Scientist: The target is a DUF1553 domain-containing protein from an unclassified Marseillevirus: MSVEFGSFNELSRCLRSKATSELSSNVIRAVAAKFANAKITSDAEATERLKEAFRQVSYVRNTNNLSNAEQDIVAGSLFECSKTQ

The starting antibody Fv, numbered sequentially along each chain, is: VH: QVQLQQSGPGLVKPSQTLSLTCGISGDSVNTDFVGWNWLRQSPSRGLEWLGRTYYYDRWQNDYAVSMKSRITINPDTSRNQFSLQLNSVTPEDTAVYYCARPGRGFLFGVFSGLGVWGRGTLVTVSS VL: QSVLTQPPSASGTPGQRVTISCSGSSSNIGSSYVNWYQQVPGKPPKLLIYYNSNRPSGVSDRFSGSKSGTSASLAISGLQSEDEADYYCEARDTKLDETVFGGGTKLTVL

Where does it sit?

Colleague: On a mostly helical surface. Heavy-chain aromatics cover a hydrophobic patch around target L50 and F54, while the light chain lies along target G76, F79 and E80. Heavy-chain R52 and light-chain R92 both pair with target D72. All structures and outcomes here are computed predictions, not laboratory measurements.

Scientist: Light-chain N52, in CDR-L2, hydrogen-bonds to target E80. How does N52→E fare against the starting template?

Colleague: It is predicted to fare worse. The hydrogen bond gives way to two neighbouring negative charges, which probably repel.

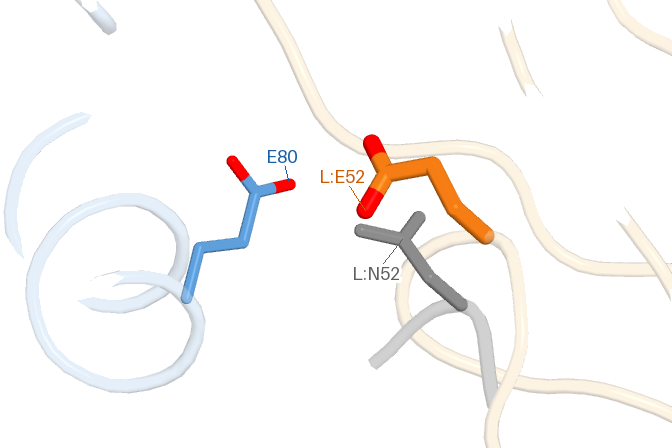
Light-chain N52→E beside target E80, with the old side chain gray, the new one orange and the target's residues blue. In every panel, a dashed line is a polar contact in that particular model; a bond that most other predictions lack is treated as absent in the text.

Scientist: Heavy-chain F33 rests on target T47, K51 and F54, and heavy-chain R52 salt-bridges target D72. Would F33→D with R52→H hurt the grip?

Colleague: Yes, predicted binding weakens sharply, and the model cannot place the antibody reliably. Losing either the aromatic packing or the charge pair could be responsible.

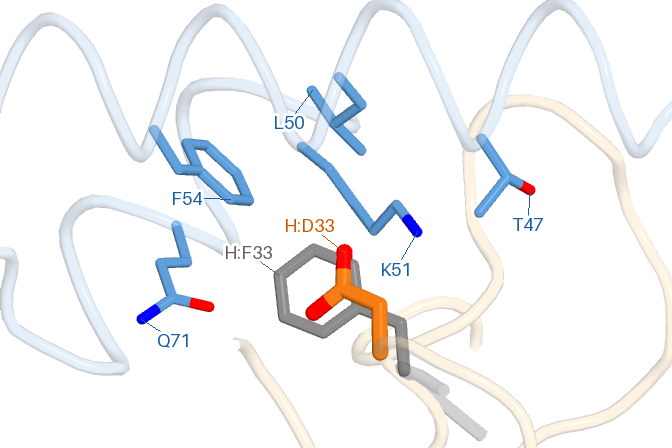
Heavy-chain F33→D with target T47, L50, K51, F54 and Q71.

Scientist: Heavy-chain F108, in CDR-H3, nestles among target F35, A46, L50, L78 and F79. Does F108→S sacrifice binding strength?

Colleague: No, predicted strength is roughly preserved. Serine makes no lasting contact, but heavy-chain F106 now meets target F5 and A46, perhaps compensating. The template keeps F108.

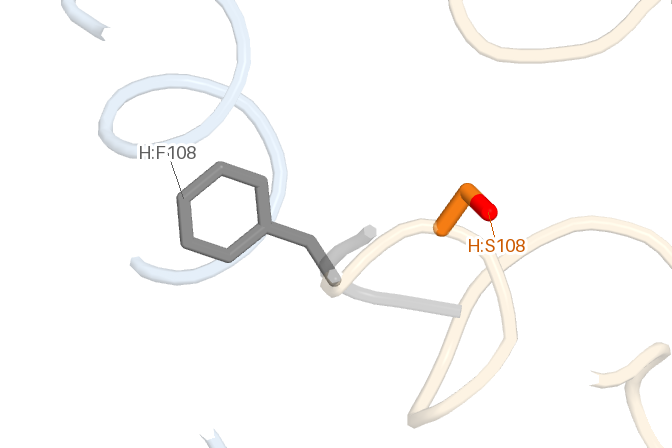
Heavy-chain F108→S, with the old binder laid onto the new pose.

Scientist: Heavy-chain D57 grazes target N65, while heavy-chain F111 contacts target L50, F54, Q71, D72 and A75. How would you classify D57→S with F111→P?

Colleague: As affinity-reducing in the model, with no dependable pose. Proline removes a central ring and may distort CDR-H3, though the two edits' effects cannot be separated.

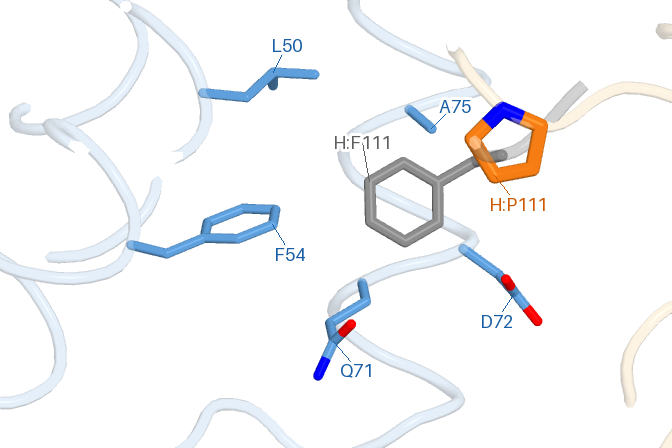
Heavy-chain F111→P with target L50, F54, Q71, D72 and A75.

Scientist: Summarise the consequence of heavy-chain R52→Y, replacing target D72's partner, with light-chain Y51→N, replacing a ring against target G76 and F79.

Colleague: Greatly reduced predicted binding, and an uncertain placement. Tyrosine lacks arginine's charge and asparagine lacks the ring's broad surface, so either may contribute.

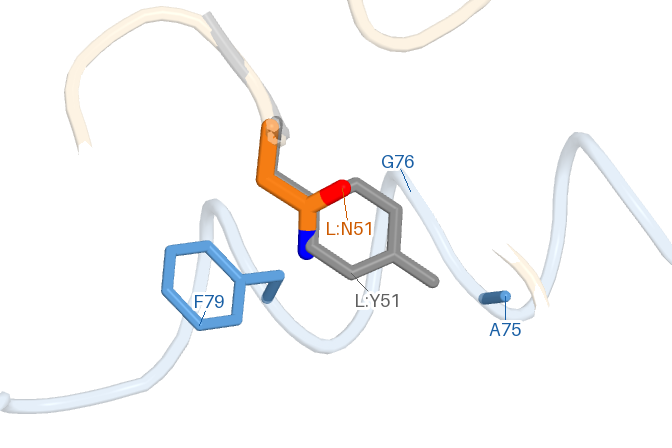
Light-chain Y51→N, laid onto the earlier pose, with target A75, G76 and F79.

Scientist: Light-chain Y33, in CDR-L1, hydrogen-bonds to target D72 and touches target G76. How does Y33→F compare?

Colleague: It is predicted to fare better and becomes the template. The ring lies against target I73, G76 and E80, although light-chain N52 loses its hydrogen bond. Shedding the hydroxyl may let the ring settle better on the helix.

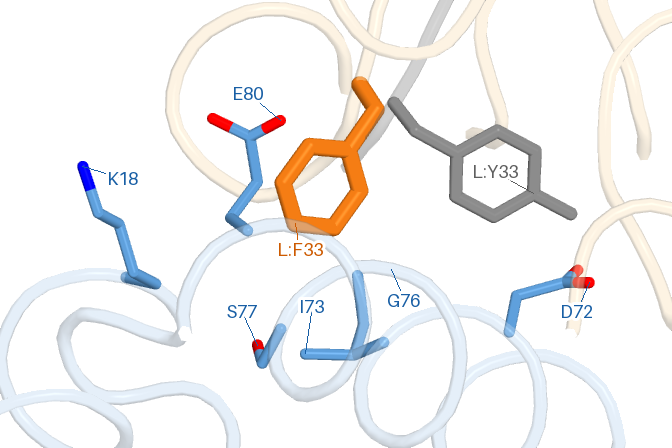
Light-chain Y33→F with target D72, I73, G76, S77 and E80.

Scientist: Light-chain N54, in CDR-L2, leans on target F79. Would N54→M loosen the hold?

Colleague: Yes, the predicted loss is large. Methionine still meets target F79, but light-chain Y50 leaves that ring and light-chain T94 loses target E22. The longer side chain may shift the light chain, though the local contacts don't explain so big a drop.

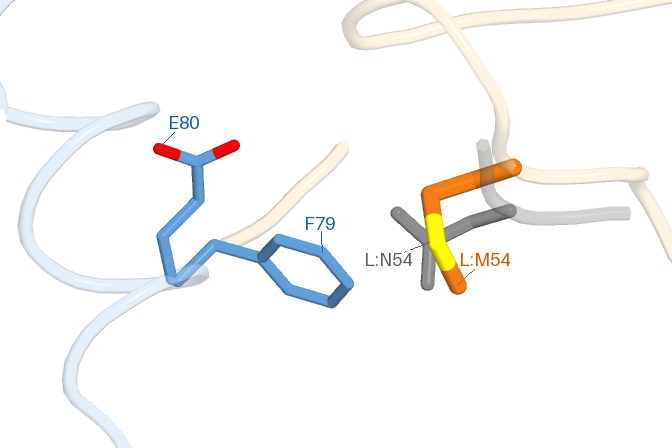
Light-chain N54→M with target F79 and E80.

Scientist: Does heavy-chain R52→T alone, at the salt bridge to target D72, cost binding strength?

Colleague: Yes, predicted strength falls. Threonine makes no stable target contact, and heavy-chain Y54 and F111 lose their packing against target Q71. Arginine's reach and charge both seem useful.

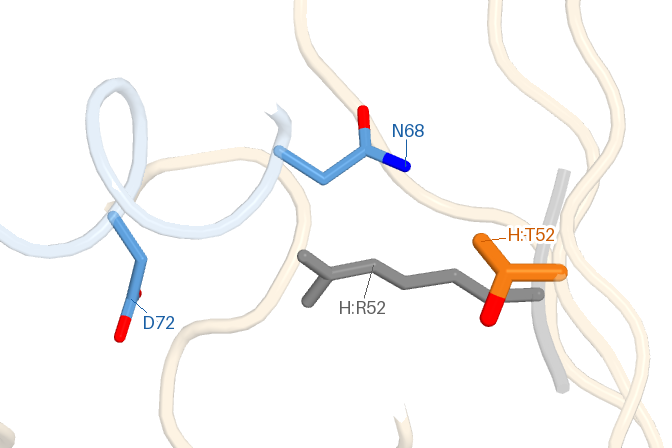
Heavy-chain R52→T with target N68 and D72.

Scientist: Heavy-chain V29 has no regular target contact, and light-chain F33 touches target I73, G76 and E80. Classify the variant combining V29→I and F33→Y.

Colleague: Affinity-reducing, by prediction. Isoleucine stays out of contact, and tyrosine keeps only target G76. The returning hydroxyl is a plausible cause, but this variant doesn't isolate it.

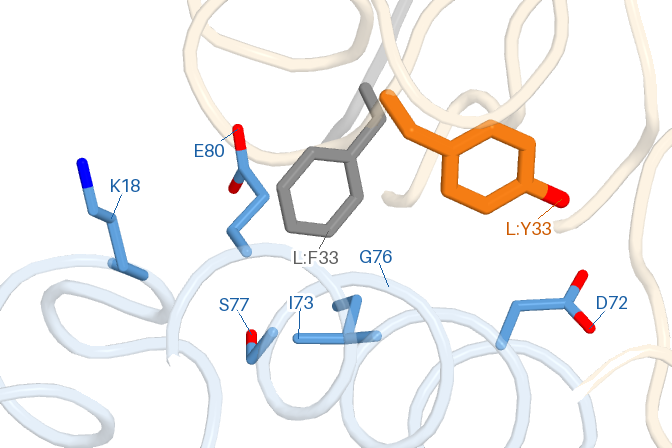
Light-chain F33→Y with target D72, I73, G76, S77 and E80.

Scientist: Heavy-chain Y56 sits against target K51 and F54, and light-chain S31 against target E22. What is the consequence of Y56→F with S31→A?

Colleague: Enhanced predicted binding, so both edits join the template. Both positions keep their contacts, and heavy-chain D57 gains a salt bridge to target R55. Each edit removes a hydroxyl, possibly making burial easier, but neither earns the credit alone.

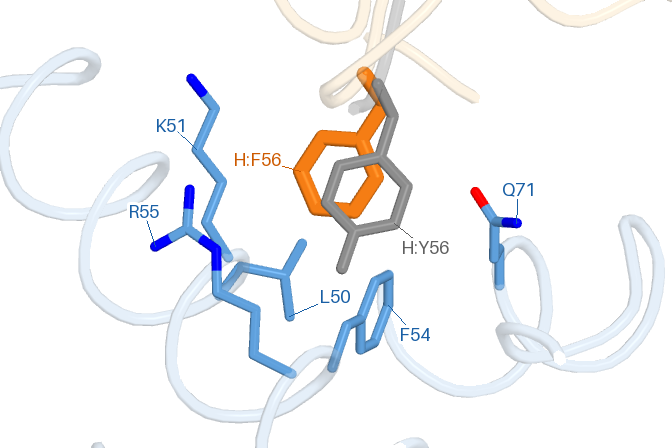
Heavy-chain Y56→F with target L50, K51, F54, R55 and Q71.

Scientist: Heavy-chain Y54 touches and hydrogen-bonds to target N68 and Q71. Heavy-chain L107 meets target V3, its backbone hydrogen-bonding to target D43. How does Y54→F with L107→V fare?

Colleague: About equally in the prediction, so the template stands. Valine keeps leucine's contacts, and phenylalanine keeps the packing without the hydrogen bonds, suggesting those bonds add little.

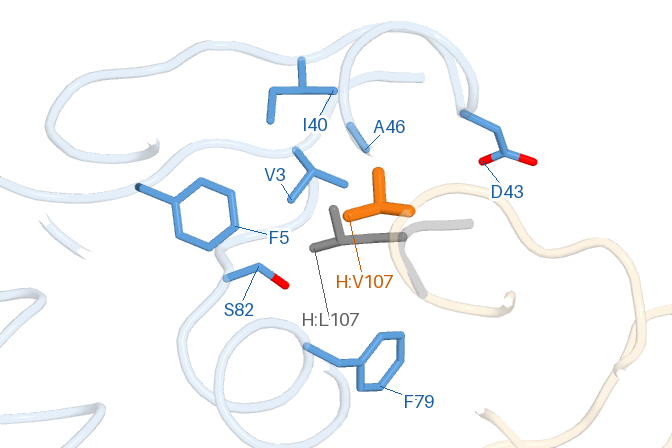
Heavy-chain L107→V with target residues including V3, F5, D43 and F79.

Scientist: Heavy-chain G105 brushes target D43, and light-chain T99, in CDR-L3, has no consistent contact. Would G105→T with T99→F hurt the grip?

Colleague: No, it is expected to improve it, and this becomes the template. Threonine still only brushes target D43, and phenylalanine just reaches target D72. Heavy-chain F106 gains target M1, but heavy-chain D62 and light-chain D97 lose hydrogen bonds. The contacts don't explain the gain; either edit might steady its loop.

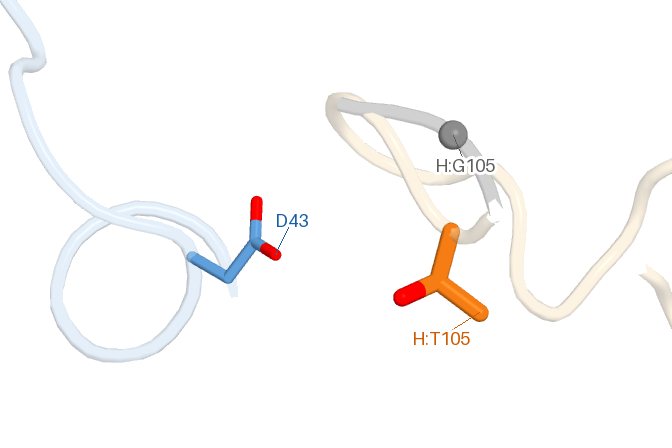
Heavy-chain G105→T with target D43.

Scientist: Heavy-chain Y54 still hydrogen-bonds to target N68 and Q71, resting on the latter. Does Y54→I sacrifice strength?

Colleague: Yes, modelled binding weakens. Isoleucine only skims target N68. Since the phenylalanine-containing variant holds steady, the ring probably matters more than the hydroxyl.

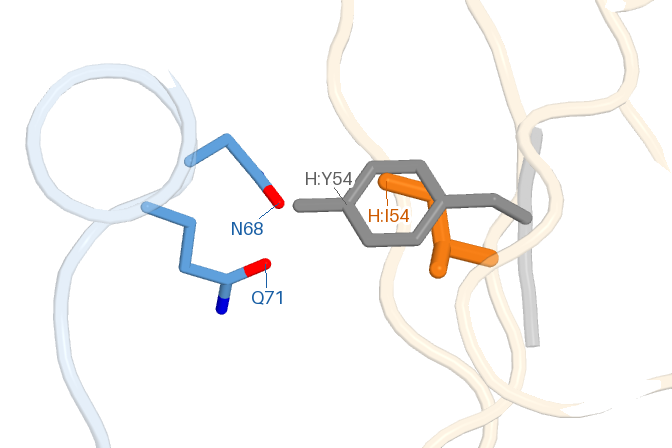
Heavy-chain Y54→I with target N68 and Q71.

Scientist: Light-chain F33 now lies on target G76, S77 and E80. How would you classify F33→Y by itself?

Colleague: As predicted to reduce affinity. Tyrosine hydrogen-bonds to target S77's side chain and backbone, but heavy-chain F111 loses target F54. Those bonds may not repay the cost of stripping water from the hydroxyl and accommodating it.

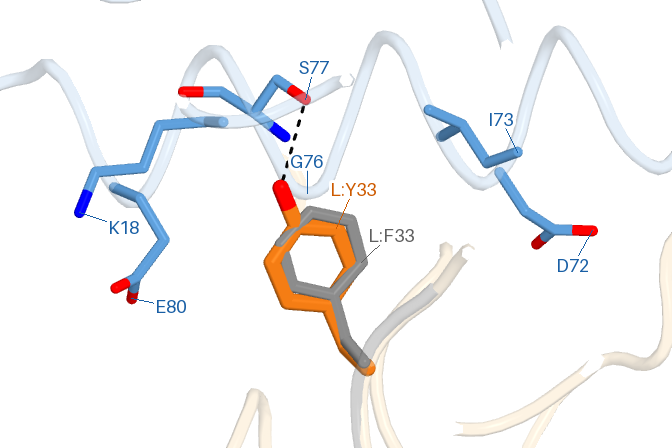
Light-chain F33→Y with target K18, D72, I73, G76, S77 and E80.

Scientist: Light-chain D97, in CDR-L3, only grazes target A69. Summarise the effect of D97→E.

Colleague: Essentially unaltered predicted binding, and the template keeps aspartate. Glutamate finds no steady partner, so this position probably contributes little.

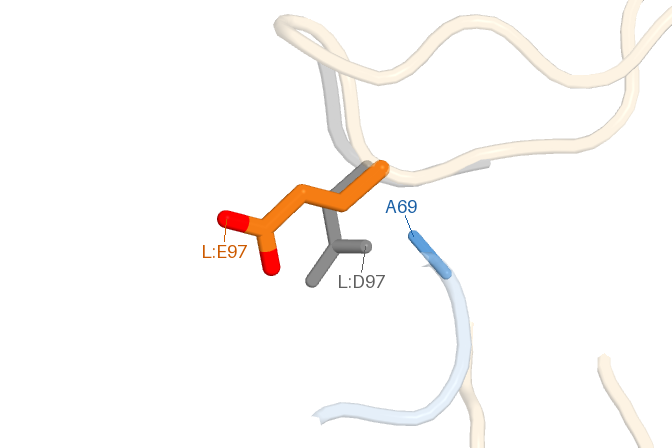
Light-chain D97→E with target A69.

Scientist: Which design comes out best overall?

Colleague: The one carrying heavy-chain Y56→F and G105→T with light-chain S31→A, Y33→F and T99→F. It is predicted to bind far better than the start, with a confidently modelled interface: VH: QVQLQQSGPGLVKPSQTLSLTCGISGDSVNTDFVGWNWLRQSPSRGLEWLGRTYYFDRWQNDYAVSMKSRITINPDTSRNQFSLQLNSVTPEDTAVYYCARPGRTFLFGVFSGLGVWGRGTLVTVSS VL: QSVLTQPPSASGTPGQRVTISCSGSSSNIGASFVNWYQQVPGKPPKLLIYYNSNRPSGVSDRFSGSKSGTSASLAISGLQSEDEADYYCEARDTKLDEFVFGGGTKLTVL

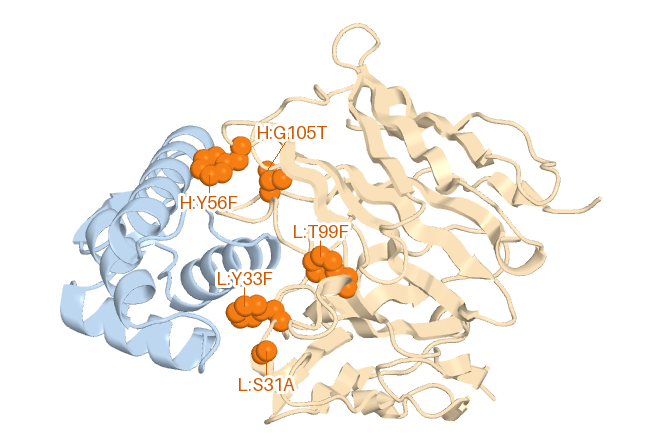
The final complex, with the target pale blue, the binder pale orange and side chains that differ from the start as orange spheres.

Scientist: What does this target want from a binder?

Colleague: The predictions favor aromatic rings against its helices and a long, positive side chain facing target D72. The clearest preferences are arginine at heavy-chain 52, a ring at heavy-chain 54 and phenylalanine over tyrosine at light-chain 33. Near target F79 and E80, they favor keeping light-chain N52 and N54, avoiding an acid at the first and methionine at the second.

Paired edits give less certain support to heavy-chain F33, F56, T105 and F111 and light-chain A31, Y51 and F99. Heavy-chain F108 looks deeply engaged yet tolerates serine. Across the site, the predictions favor preserving the salt bridge and central rings over adding a hydroxyl merely because it can hydrogen-bond.